Target, a Sel1 repeat family protein from Opitutae (the sequence may be one domain of it): MKCLIPIIIIVVASLGPSHRLGATEDANDFIGPVLAAADSGNATAQALVGTMYYYGYGLNQDYKKAFFWYKLAAEFGEVSAQATLGRMYYLGHAVRQDLVQAHKWYDIASINGHEDAGSYRHRVSEKMSHDQIIEAQELAASWIYKFKN
Starting binder, a 71-residue minibinder: DEEIEEIEEEIAELLKLFFSEIAIVYRLLKKSENADDKTKKEVKKLFNSLARLFLADIDRLMSKIEFAKDE

Modelled complex:
């Protein structure tokens, strides 16, 4: 899979020589600013901090802290975090497995434009009772209503 | 499972590459503190755009692990 790194390299190179002079490639330099942005409510930064804790990159690996930051990002509408939160409930990472919550968050992510969350929701529903699916749908609808109002 | 290990290695490589590049954007953001407001907004916009695309890529790889465990 080709990632965005080539695009990032092209954009950085087009910014001129100032980024090439006096720069250090110390990965730890970005942790403070990303944490500050996450603390100030930037949902994208919150999802990044969640990913850093989830995999232990730049921070000590901690599923519970990852869950906290992903949940905050998801509540603020970050679509990738909504899908990831659903996945954490499905896998039982940081929390006990909860198929109702997994279905709920995949449903929310799908409604908010996540390309694949509908497929993820379907796979979860195959393991759920009809009553559990109805509960998950009601929770997703309730969340969407509160989010918009 | 050998497929899960390959996906986890790809995730680790993406994390390494993304955070290496975000360090460069962070340095540009710090230098833009003395720049005009338009430049500061463009650097923040670049950071957010790149972070969202990276998060989408990570999300897709994480979902492949989920599907592999279901088999």
């Amino acid at each position: 899979m080709k990632c965005l790194i080539p695009i990032i390299i092209i954009v950085v190179a087009s910014l001129g020589p100032s980024h090439r002079l006096g720069a250090t490639e110390d990965a730890n330099d970005f942790i403070g600013p990303v944490l500050a942005a996450a603390d100030s409510g930037n949902a994208t930064a919150q999802a990044l901090v969640g990913t850093m804790y989830y995999y232990g990159y730049g921070l000590n690996q901690d599923y519970k802290k990852a869950f906290f930051w992903y949940k905050l990002a998801a509540e603020f509408g970050e679509v990738s975090a909504q899908a990831t939160l659903g996945r954490m409930y499905y896998l039982g990472h940081a929390v006990r497995q909860d198929l109702v919550q997994a279905h709920k968050w995949y449903d929310i992510a799908s409604i908010n434009g996540h390309e694949d969350a509908g497929s993820y929701r379907h796979r979860v529903s195959e393991k759920m009772s009809h009553d559990q699916i109805i509960e998950a749908q009601e929770l997703a609808a309730s969340w969407i209503y509160k989010f918009k109002n | 499972d050998e497929e899960i290990e390959e996906i986890e290695e790809e995730i680790a490589e993406l994390l390494k590459l993304f955070f290496s590049e975000i360090a460069i954007v962070y340095r540009l953001l710090k230098k833009s503190e003395n720049a005009d407001d338009k430049t500061k907004k463009e650097v923040k916009k670049l950071f957010n755009s790149l972070a969202r695309l990276f998060l989408a890529d990570i999300d897709r790889l994480m979902s492949k692990i989920e599907f592999a465990k279901d088999e």

Sel1 repeats are short helical units that stack side by side. The binder covered a largely helical surface of the target with two helices of its own. One part of that surface was greasy and rich in aromatic residues, with Ile8, Val12, Phe30, Leu48, Met52 and Tyr55 of the target. Another part was more polar and positively charged, with Arg87, Tyr90, Tyr120, Arg123 and Lys127. In the starting design, binder Phe19 and Tyr26 on helix 1 covered target Phe30, while binder Asp59, Glu66 and Asp70 on helix 2 paired with target arginines and Lys127. Every structure and every outcome below was computed; none of these proteins was made or tested, so all binding effects are predictions.

The first variant carried Glu10Ala, Leu17Glu, Ala56Ser and Glu66Asp, and it ranked about level with the starting design, which remained the running best. Leu17 on helix 1 gave up its contact with target Ile5 when it became Glu. On helix 2, Asp66 kept the salt bridge with target Arg87 but lost Glu66's contacts with Tyr90 and Tyr106. Positions 10 and 56 had little or no contact either way. The retained charge pairing may have helped to hold the prediction steady.

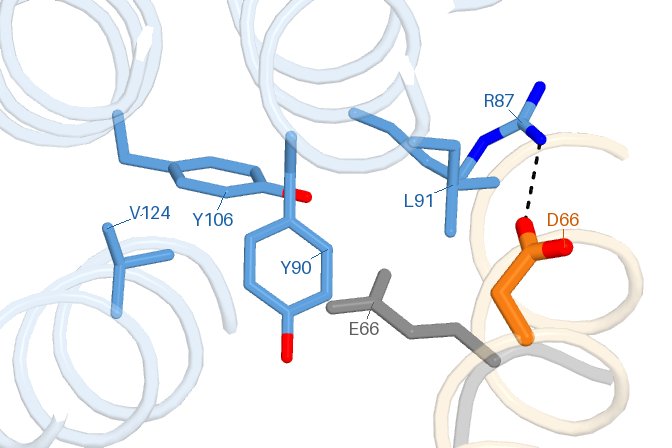
Glu66Asp on binder helix 2, with the old side chain in gray, the new one in orange and target residues Arg87, Tyr90, Leu91, Tyr106 and Val124 in blue. Throughout, dashed lines are the polar contacts of just the one model drawn; some don't hold up in repeat predictions, and the text doesn't count them.

The next variant combined Phe19Asp, Glu21Arg, Ala51Arg and Asp70Trp, and it scored far below the running best, with no reliable modelled interface. Before the changes, Phe19 sat against target Phe30, Met52 and Tyr57, Ala51 against Leu48, and Asp70 bridged Arg123 and Lys127. A likely reason is that charged side chains replaced Phe19 and Ala51 on a greasy surface, though the four changes cannot be separated.

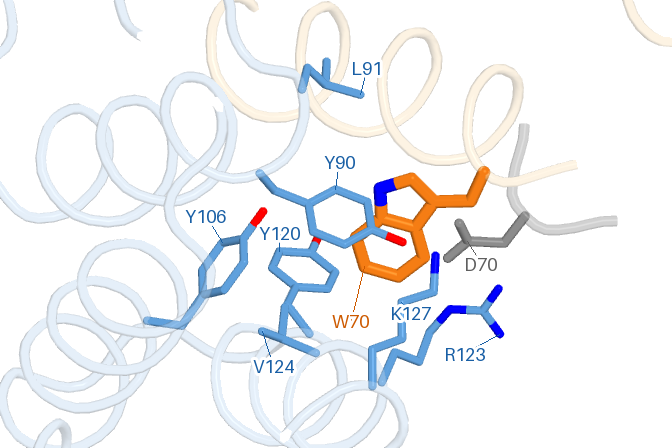
Asp70Trp laid onto the earlier design's pose, near target residues Tyr90, Leu91, Tyr106, Tyr120, Arg123, Val124 and Lys127.

Asn48Phe and Leu55Asn, both on helix 2, came next. This variant came out ahead in the prediction and became the running best. Asn48 had only grazed target Asn42 and Thr44, whereas Phe48 packed against Thr44 and Ala45. Leu55 had lain on Ala47 and Leu48; Asn55 kept Ala47 and added a side-chain hydrogen bond to the backbone of Thr44. The larger aromatic at 48 plausibly buried more surface, but the pair was tested only together.

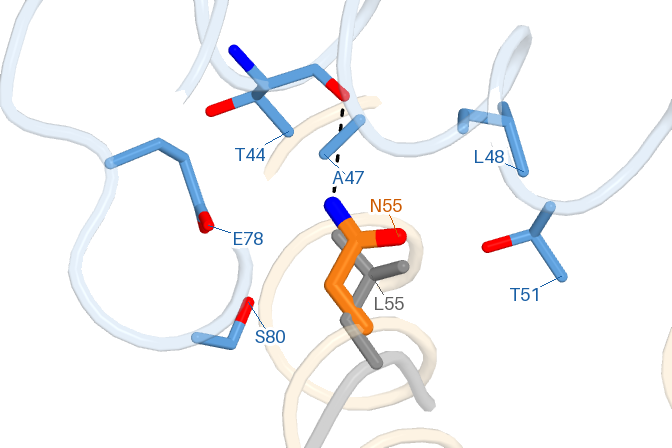
Leu55Asn on binder helix 2, with target residues Thr44, Ala47, Leu48, Thr51, Glu78 and Ser80.

A variant with Phe19Met, Glu21Asp, Lys30Leu and Arg60Glu ranked worse than the running best and was not kept. Met19 still touched target Met52 and Tyr57 but no longer reached Phe30 or Leu48. Asp21 gained a contact with Val12, and Glu60 formed a salt bridge with Lys2, so not every local effect was a loss. The missing aromatic ring at 19 may have cost more than these gains returned.

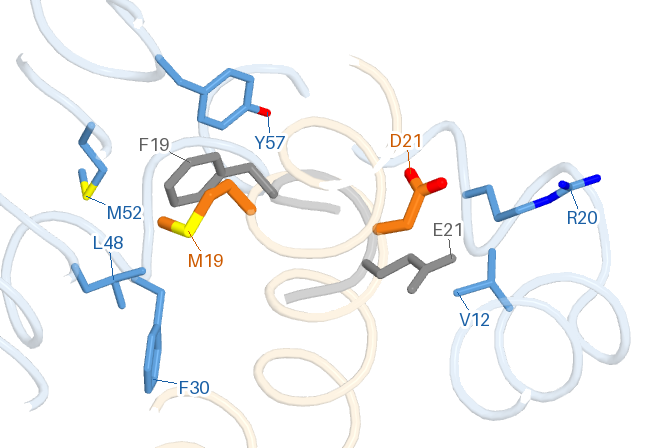
Phe19Met and Glu21Asp on binder helix 1, with target residues Val12, Arg20, Phe30, Leu48, Met52 and Tyr57.

Ile22Leu was then tried alone, and predicted affinity was essentially unchanged, so the running best stood. Ile22, on helix 1, had no steady contact with the target, while Leu22 packed against Phe30. The new greasy contact suits that aromatic residue, but by itself it brought no clear predicted gain.

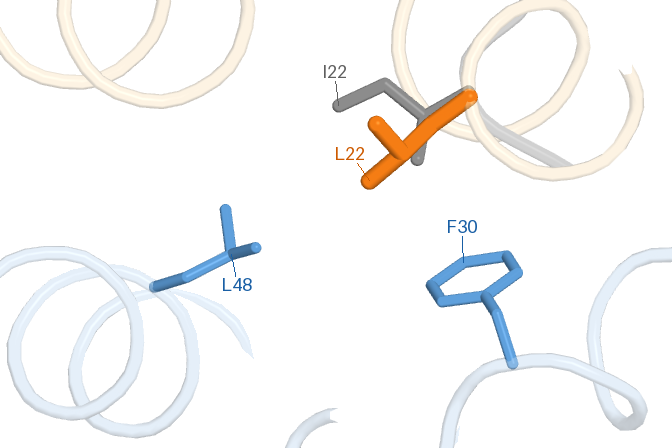
Ile22Leu on binder helix 1, beside target residues Phe30 and Leu48.

Leu15Asn and Ile58Ala were paired in a variant that fell behind in the prediction, leaving the running best in place. On helix 1, Leu15 had covered target Tyr55 and Tyr57; Asn15 kept only Tyr55. On helix 2, Ile58 had packed on Thr51, and Ala58 touched nothing steadily. Asp59 gained hydrogen bonds to Thr84, yet the modelled interaction still weakened, probably because both changes reduced greasy surface.

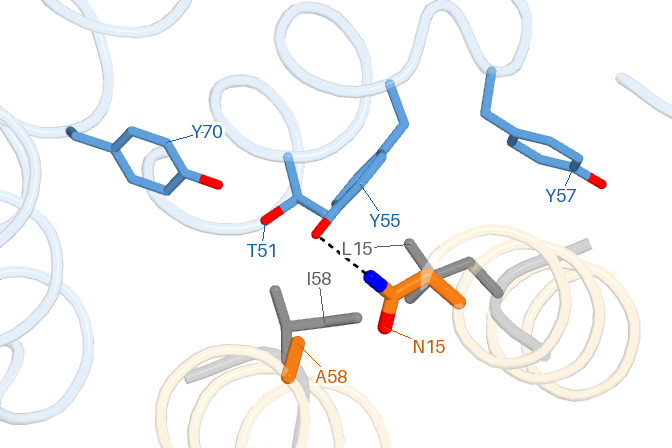
Leu15Asn and Ile58Ala, with target residues Thr51, Tyr55, Tyr57 and Tyr70.

Next came Ile11Trp with Met62Leu, a variant that scored below the running best and was set aside. Trp11 still lay against target Tyr55, as Ile11 had. The clearer difference was on helix 2, where Met62 had spanned Tyr54, Tyr55, Thr84 and Arg87, while Leu62 met only Arg87. Leucine's shorter side chain may simply have reached less of the target, although the change at 11 could also have contributed.

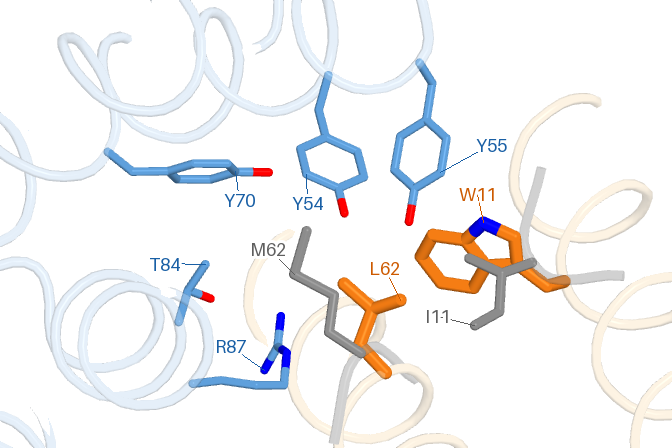
Met62Leu and Ile11Trp, with target residues Tyr54, Tyr55, Tyr70, Thr84 and Arg87.

Arg52Ser, Asn55Val, Ala56Leu and Ser63Glu, all on helix 2, made up a variant that ranked far worse than the running best, and no dependable pose was obtained. Arg52 had packed on target Thr44, Asn55 had bonded to the backbone of Thr44, and Ser63 had hydrogen-bonded to Tyr120. Val55 cannot make a side-chain hydrogen bond, which is one possible reason among several for the large drop.

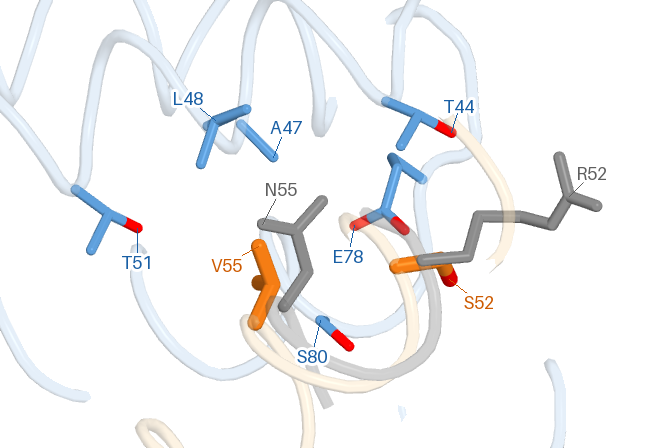
Asn55Val and Arg52Ser at the site of target residues Thr44, Ala47, Leu48, Thr51, Glu78 and Ser80.

Another variant joined Glu13Phe, Asp59Tyr, Ser63Glu and Phe67Ile. Its predicted affinity fell far below that of the running best, again without a trustworthy interface. Asp59 had held a salt bridge with target Arg87 and a hydrogen bond to His114, and Phe67 had packed on Tyr120 and Arg123. Tyrosine carries no negative charge to pair with Arg87, a plausible part of the loss, but no single change can be blamed.

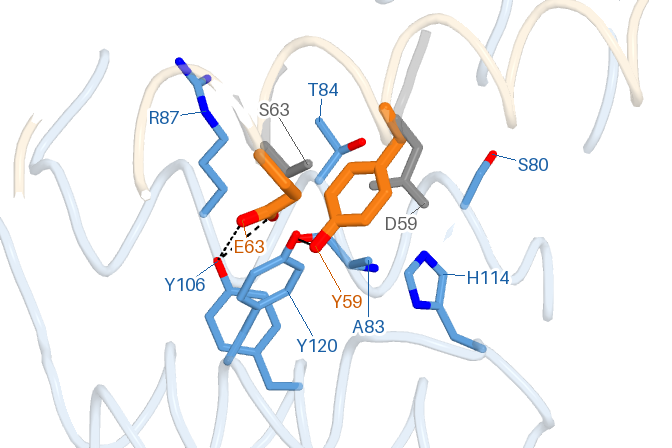
Asp59Tyr and Ser63Glu near target residues Ser80, Ala83, Thr84, Arg87, Tyr106, His114 and Tyr120.

With Ala12Arg and Glu42Lys, the prediction barely moved, and the running best was retained. Neither position had a steady contact with the target before or after. Both changes altered charge, but apparently too far from the interface to matter much.

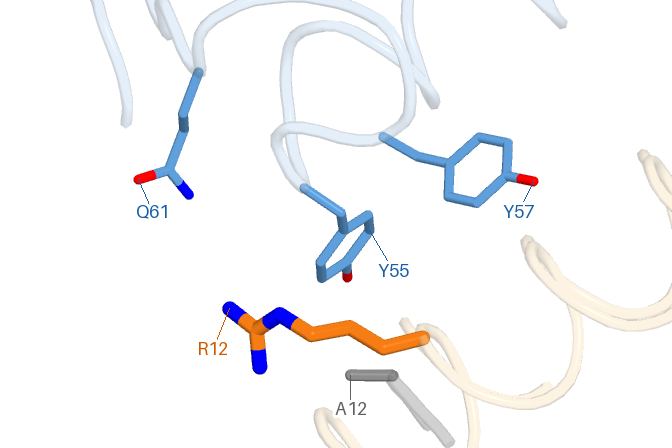
Ala12Arg on binder helix 1, with target residues Tyr55, Tyr57 and Gln61.

Ala23Glu, a single change on helix 1, scored about the same as the running best and was not adopted. Ala23 had touched target Ala27 and Phe30; Glu23 kept both and added Asp26, but its negative charge also came close to Asp29. The extra contact and the repulsion between like charges may have roughly offset each other.

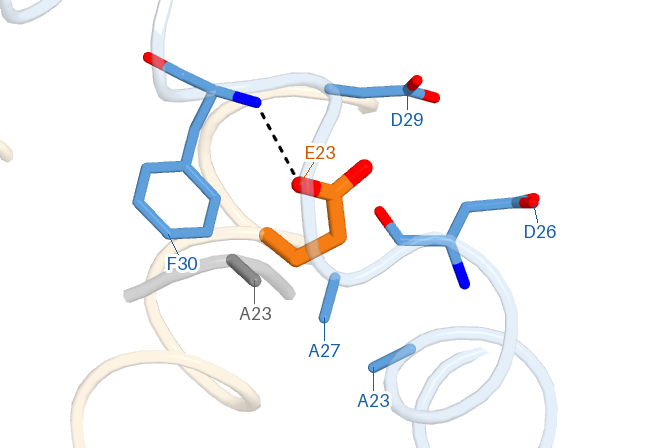
Ala23Glu on binder helix 1, with target residues Ala23, Asp26, Ala27, Asp29 and Phe30.

Ser20Tyr and Glu42Met left the variant level with the running best in the prediction, so the latter stood. Tyr20 and Met42 had no steady contact with the target, and neither had the residues they replaced. The backbone hydrogen bond from binder Asp59 to Arg87 was lost, without a visible predicted penalty.

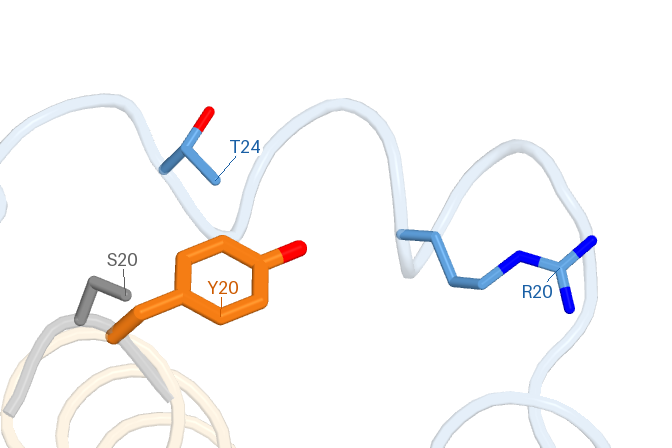
Ser20Tyr on binder helix 1, with target residues Arg20 and Thr24.

Glu21Tyr plus Arg52Trp also produced no clear shift, and the running best was unchanged. Tyr21 packed on target Ile8 and Val11, where Glu21 had made no steady contact. On helix 2, however, Arg52's packing on Thr44 gave way to a light touch on Thr44 and Glu78. The greasy gain on one helix may have been balanced by the loss on the other.

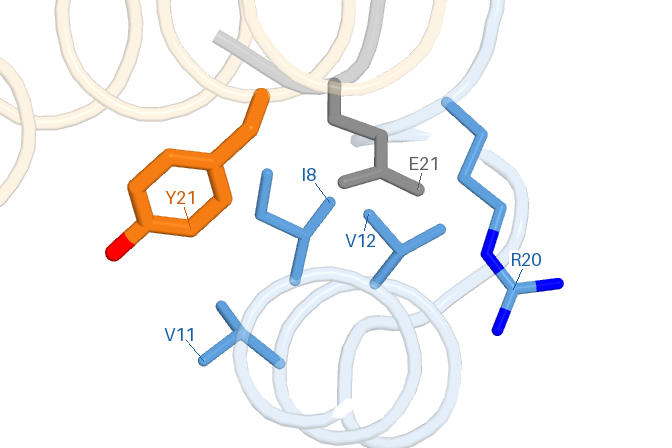
Glu21Tyr on binder helix 1, with target residues Ile8, Val11, Val12 and Arg20.

The variant with Ile11Leu and Met62Gln ranked better than its parent and took over as the running best. Leu11 only brushed target Tyr55, less than Ile11 had. Gln62 gave up Met62's packing on Tyr54, Tyr55 and Thr84 but hydrogen-bonded to Tyr55 and Arg87. A polar side chain probably suits these partners, and that may explain the gain, although the two changes were not separated.

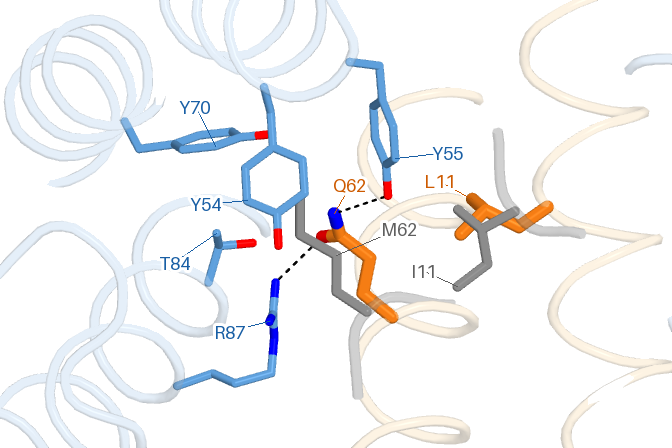
Met62Gln and Ile11Leu, with target residues Tyr54, Tyr55, Tyr70, Thr84 and Arg87.

Arg27Tyr and Ser63Ile together gave a variant far behind the running best, and it was dropped. Arg27 on helix 1 had formed a salt bridge with target Asp29 and a hydrogen bond to the backbone of Asp26; Tyr27 barely met Glu25. Ile63 still packed on Tyr120, as Ser63 had. Loss of the positive charge beside acidic residues is the likelier reason, even though binder Lys30 picked up a salt bridge with Asp29.

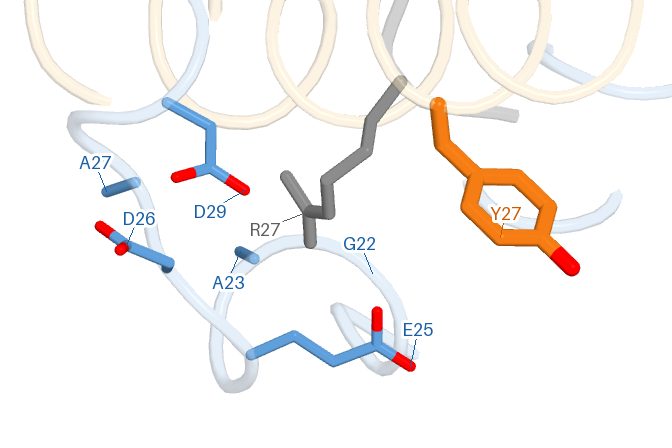
Arg27Tyr on binder helix 1, with target residues Gly22, Ala23, Glu25, Asp26, Ala27 and Asp29.

Phe18Tyr, Phe19Met, Glu21Lys and Phe48Glu were combined next, and the modelled interaction grew weaker, so the running best was kept. Met19 this time held on to target Phe30, Leu48, Met52 and Tyr57, so lost contact there does not explain the result. Tyr18 lost Leu48, and Glu48 exchanged packing on Ala45 for a hydrogen bond to Asn42. Replacing greasy surface with more polar groups may have contributed.

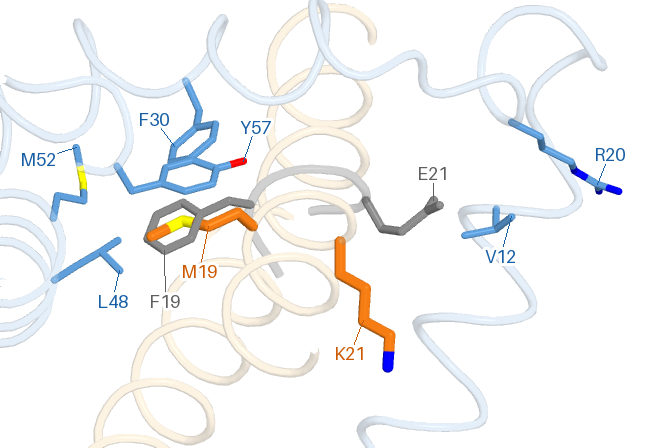
Phe19Met and Glu21Lys on binder helix 1, with target residues Val12, Arg20, Phe30, Leu48, Met52 and Tyr57.

Glu66Asp returned, now alone, and this variant came out ahead and became the running best. Glu66 had packed on target Arg87 and Leu91; Asp66 kept both and formed a salt bridge with Arg87. The shorter acid may fit beside the arginine better in this background. Gln62 lost its hydrogen bond to Arg87, so the gain was not uniform across the interface.

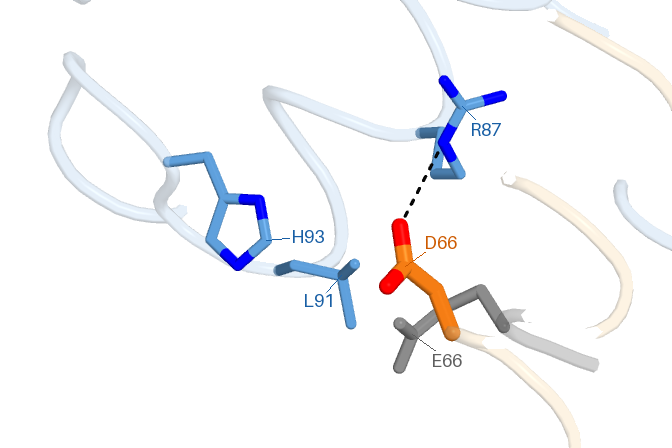
Glu66Asp on binder helix 2, with target residues Arg87, Leu91 and His93.

A variant with Ile22Leu, Lys45Ala, Phe54Tyr and Ser63Thr scored above the running best and replaced it. Leu22 packed on target Phe30 and Leu48, where Ile22 had no steady contact. Thr63 kept the hydrogen bond to Arg87 and the packing on Tyr120, and also packed on Arg87. Tyr54 lost Phe54's contacts with Leu48 and Thr51, while position 45 stayed clear of the target. The added greasy contact at 22 and 63 may have outweighed the loss at 54, but the share of each change is unknown.

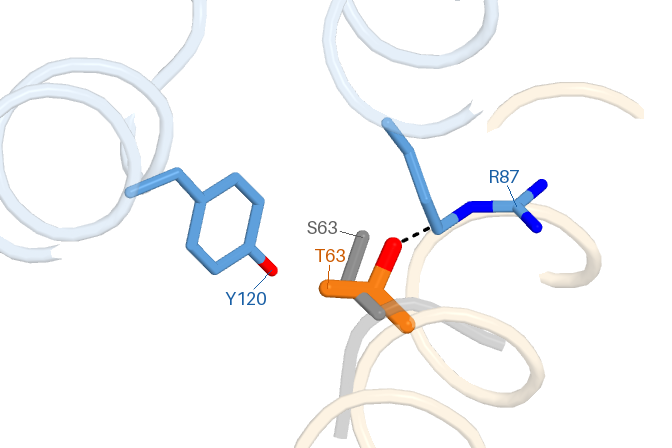
Ser63Thr on binder helix 2, with target residues Arg87 and Tyr120.

This last running best was the best design overall, and it ranked far better than the starting design in the prediction: DEEIEEIEEELAELLKLFFSELAIVYRLLKKSENADDKTKKEVKALFFSLARLYNADIDRLQTKIDFAKDE

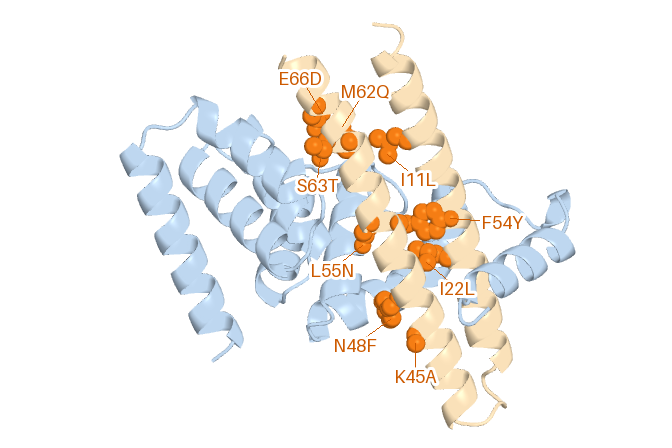
The whole final complex, with the target in pale blue, the binder in pale orange and the side chains that differ from the start as orange spheres.

Taken together, the predictions favored a binder with a greasy helix 1 face and a more polar, acidic stretch on helix 2. On helix 1, Phe19 is best left as a large aromatic against target Phe30, Leu48, Met52 and Tyr57: Asp and Met there appeared only in variants that lost ground, always alongside other changes. Leu15 and Leu22 offer greasy contact to Tyr55, Tyr57, Phe30 and Leu48, although Ile22Leu alone was neutral. Arg27 should stay positive beside Asp26 and Asp29.

On helix 2, position 48 favored Phe over Asn or Glu, and position 55 favored Asn over Leu or Val, each with doubt because other changes came along. Ile58 is worth keeping as a greasy residue. Around target Arg87, acids at 59 and 66 and a hydrogen-bonding Gln at 62 fit best; Asp66 has the firmest support, having gained when tested alone. Thr63 was compatible with the best result, while Glu63 appeared only in variants that fell sharply. Phe67 and Asp70 are also best kept, for contact with Tyr120 and Arg123 and for charge pairing with Arg123 and Lys127.

What to avoid is charge on the greasy face, loss of the acids facing Arg87, Arg123 and Lys127, and loss of the positive charge at 27. Positions 12, 20 and 42, which do not touch the target, tolerated change but offered no predicted gain.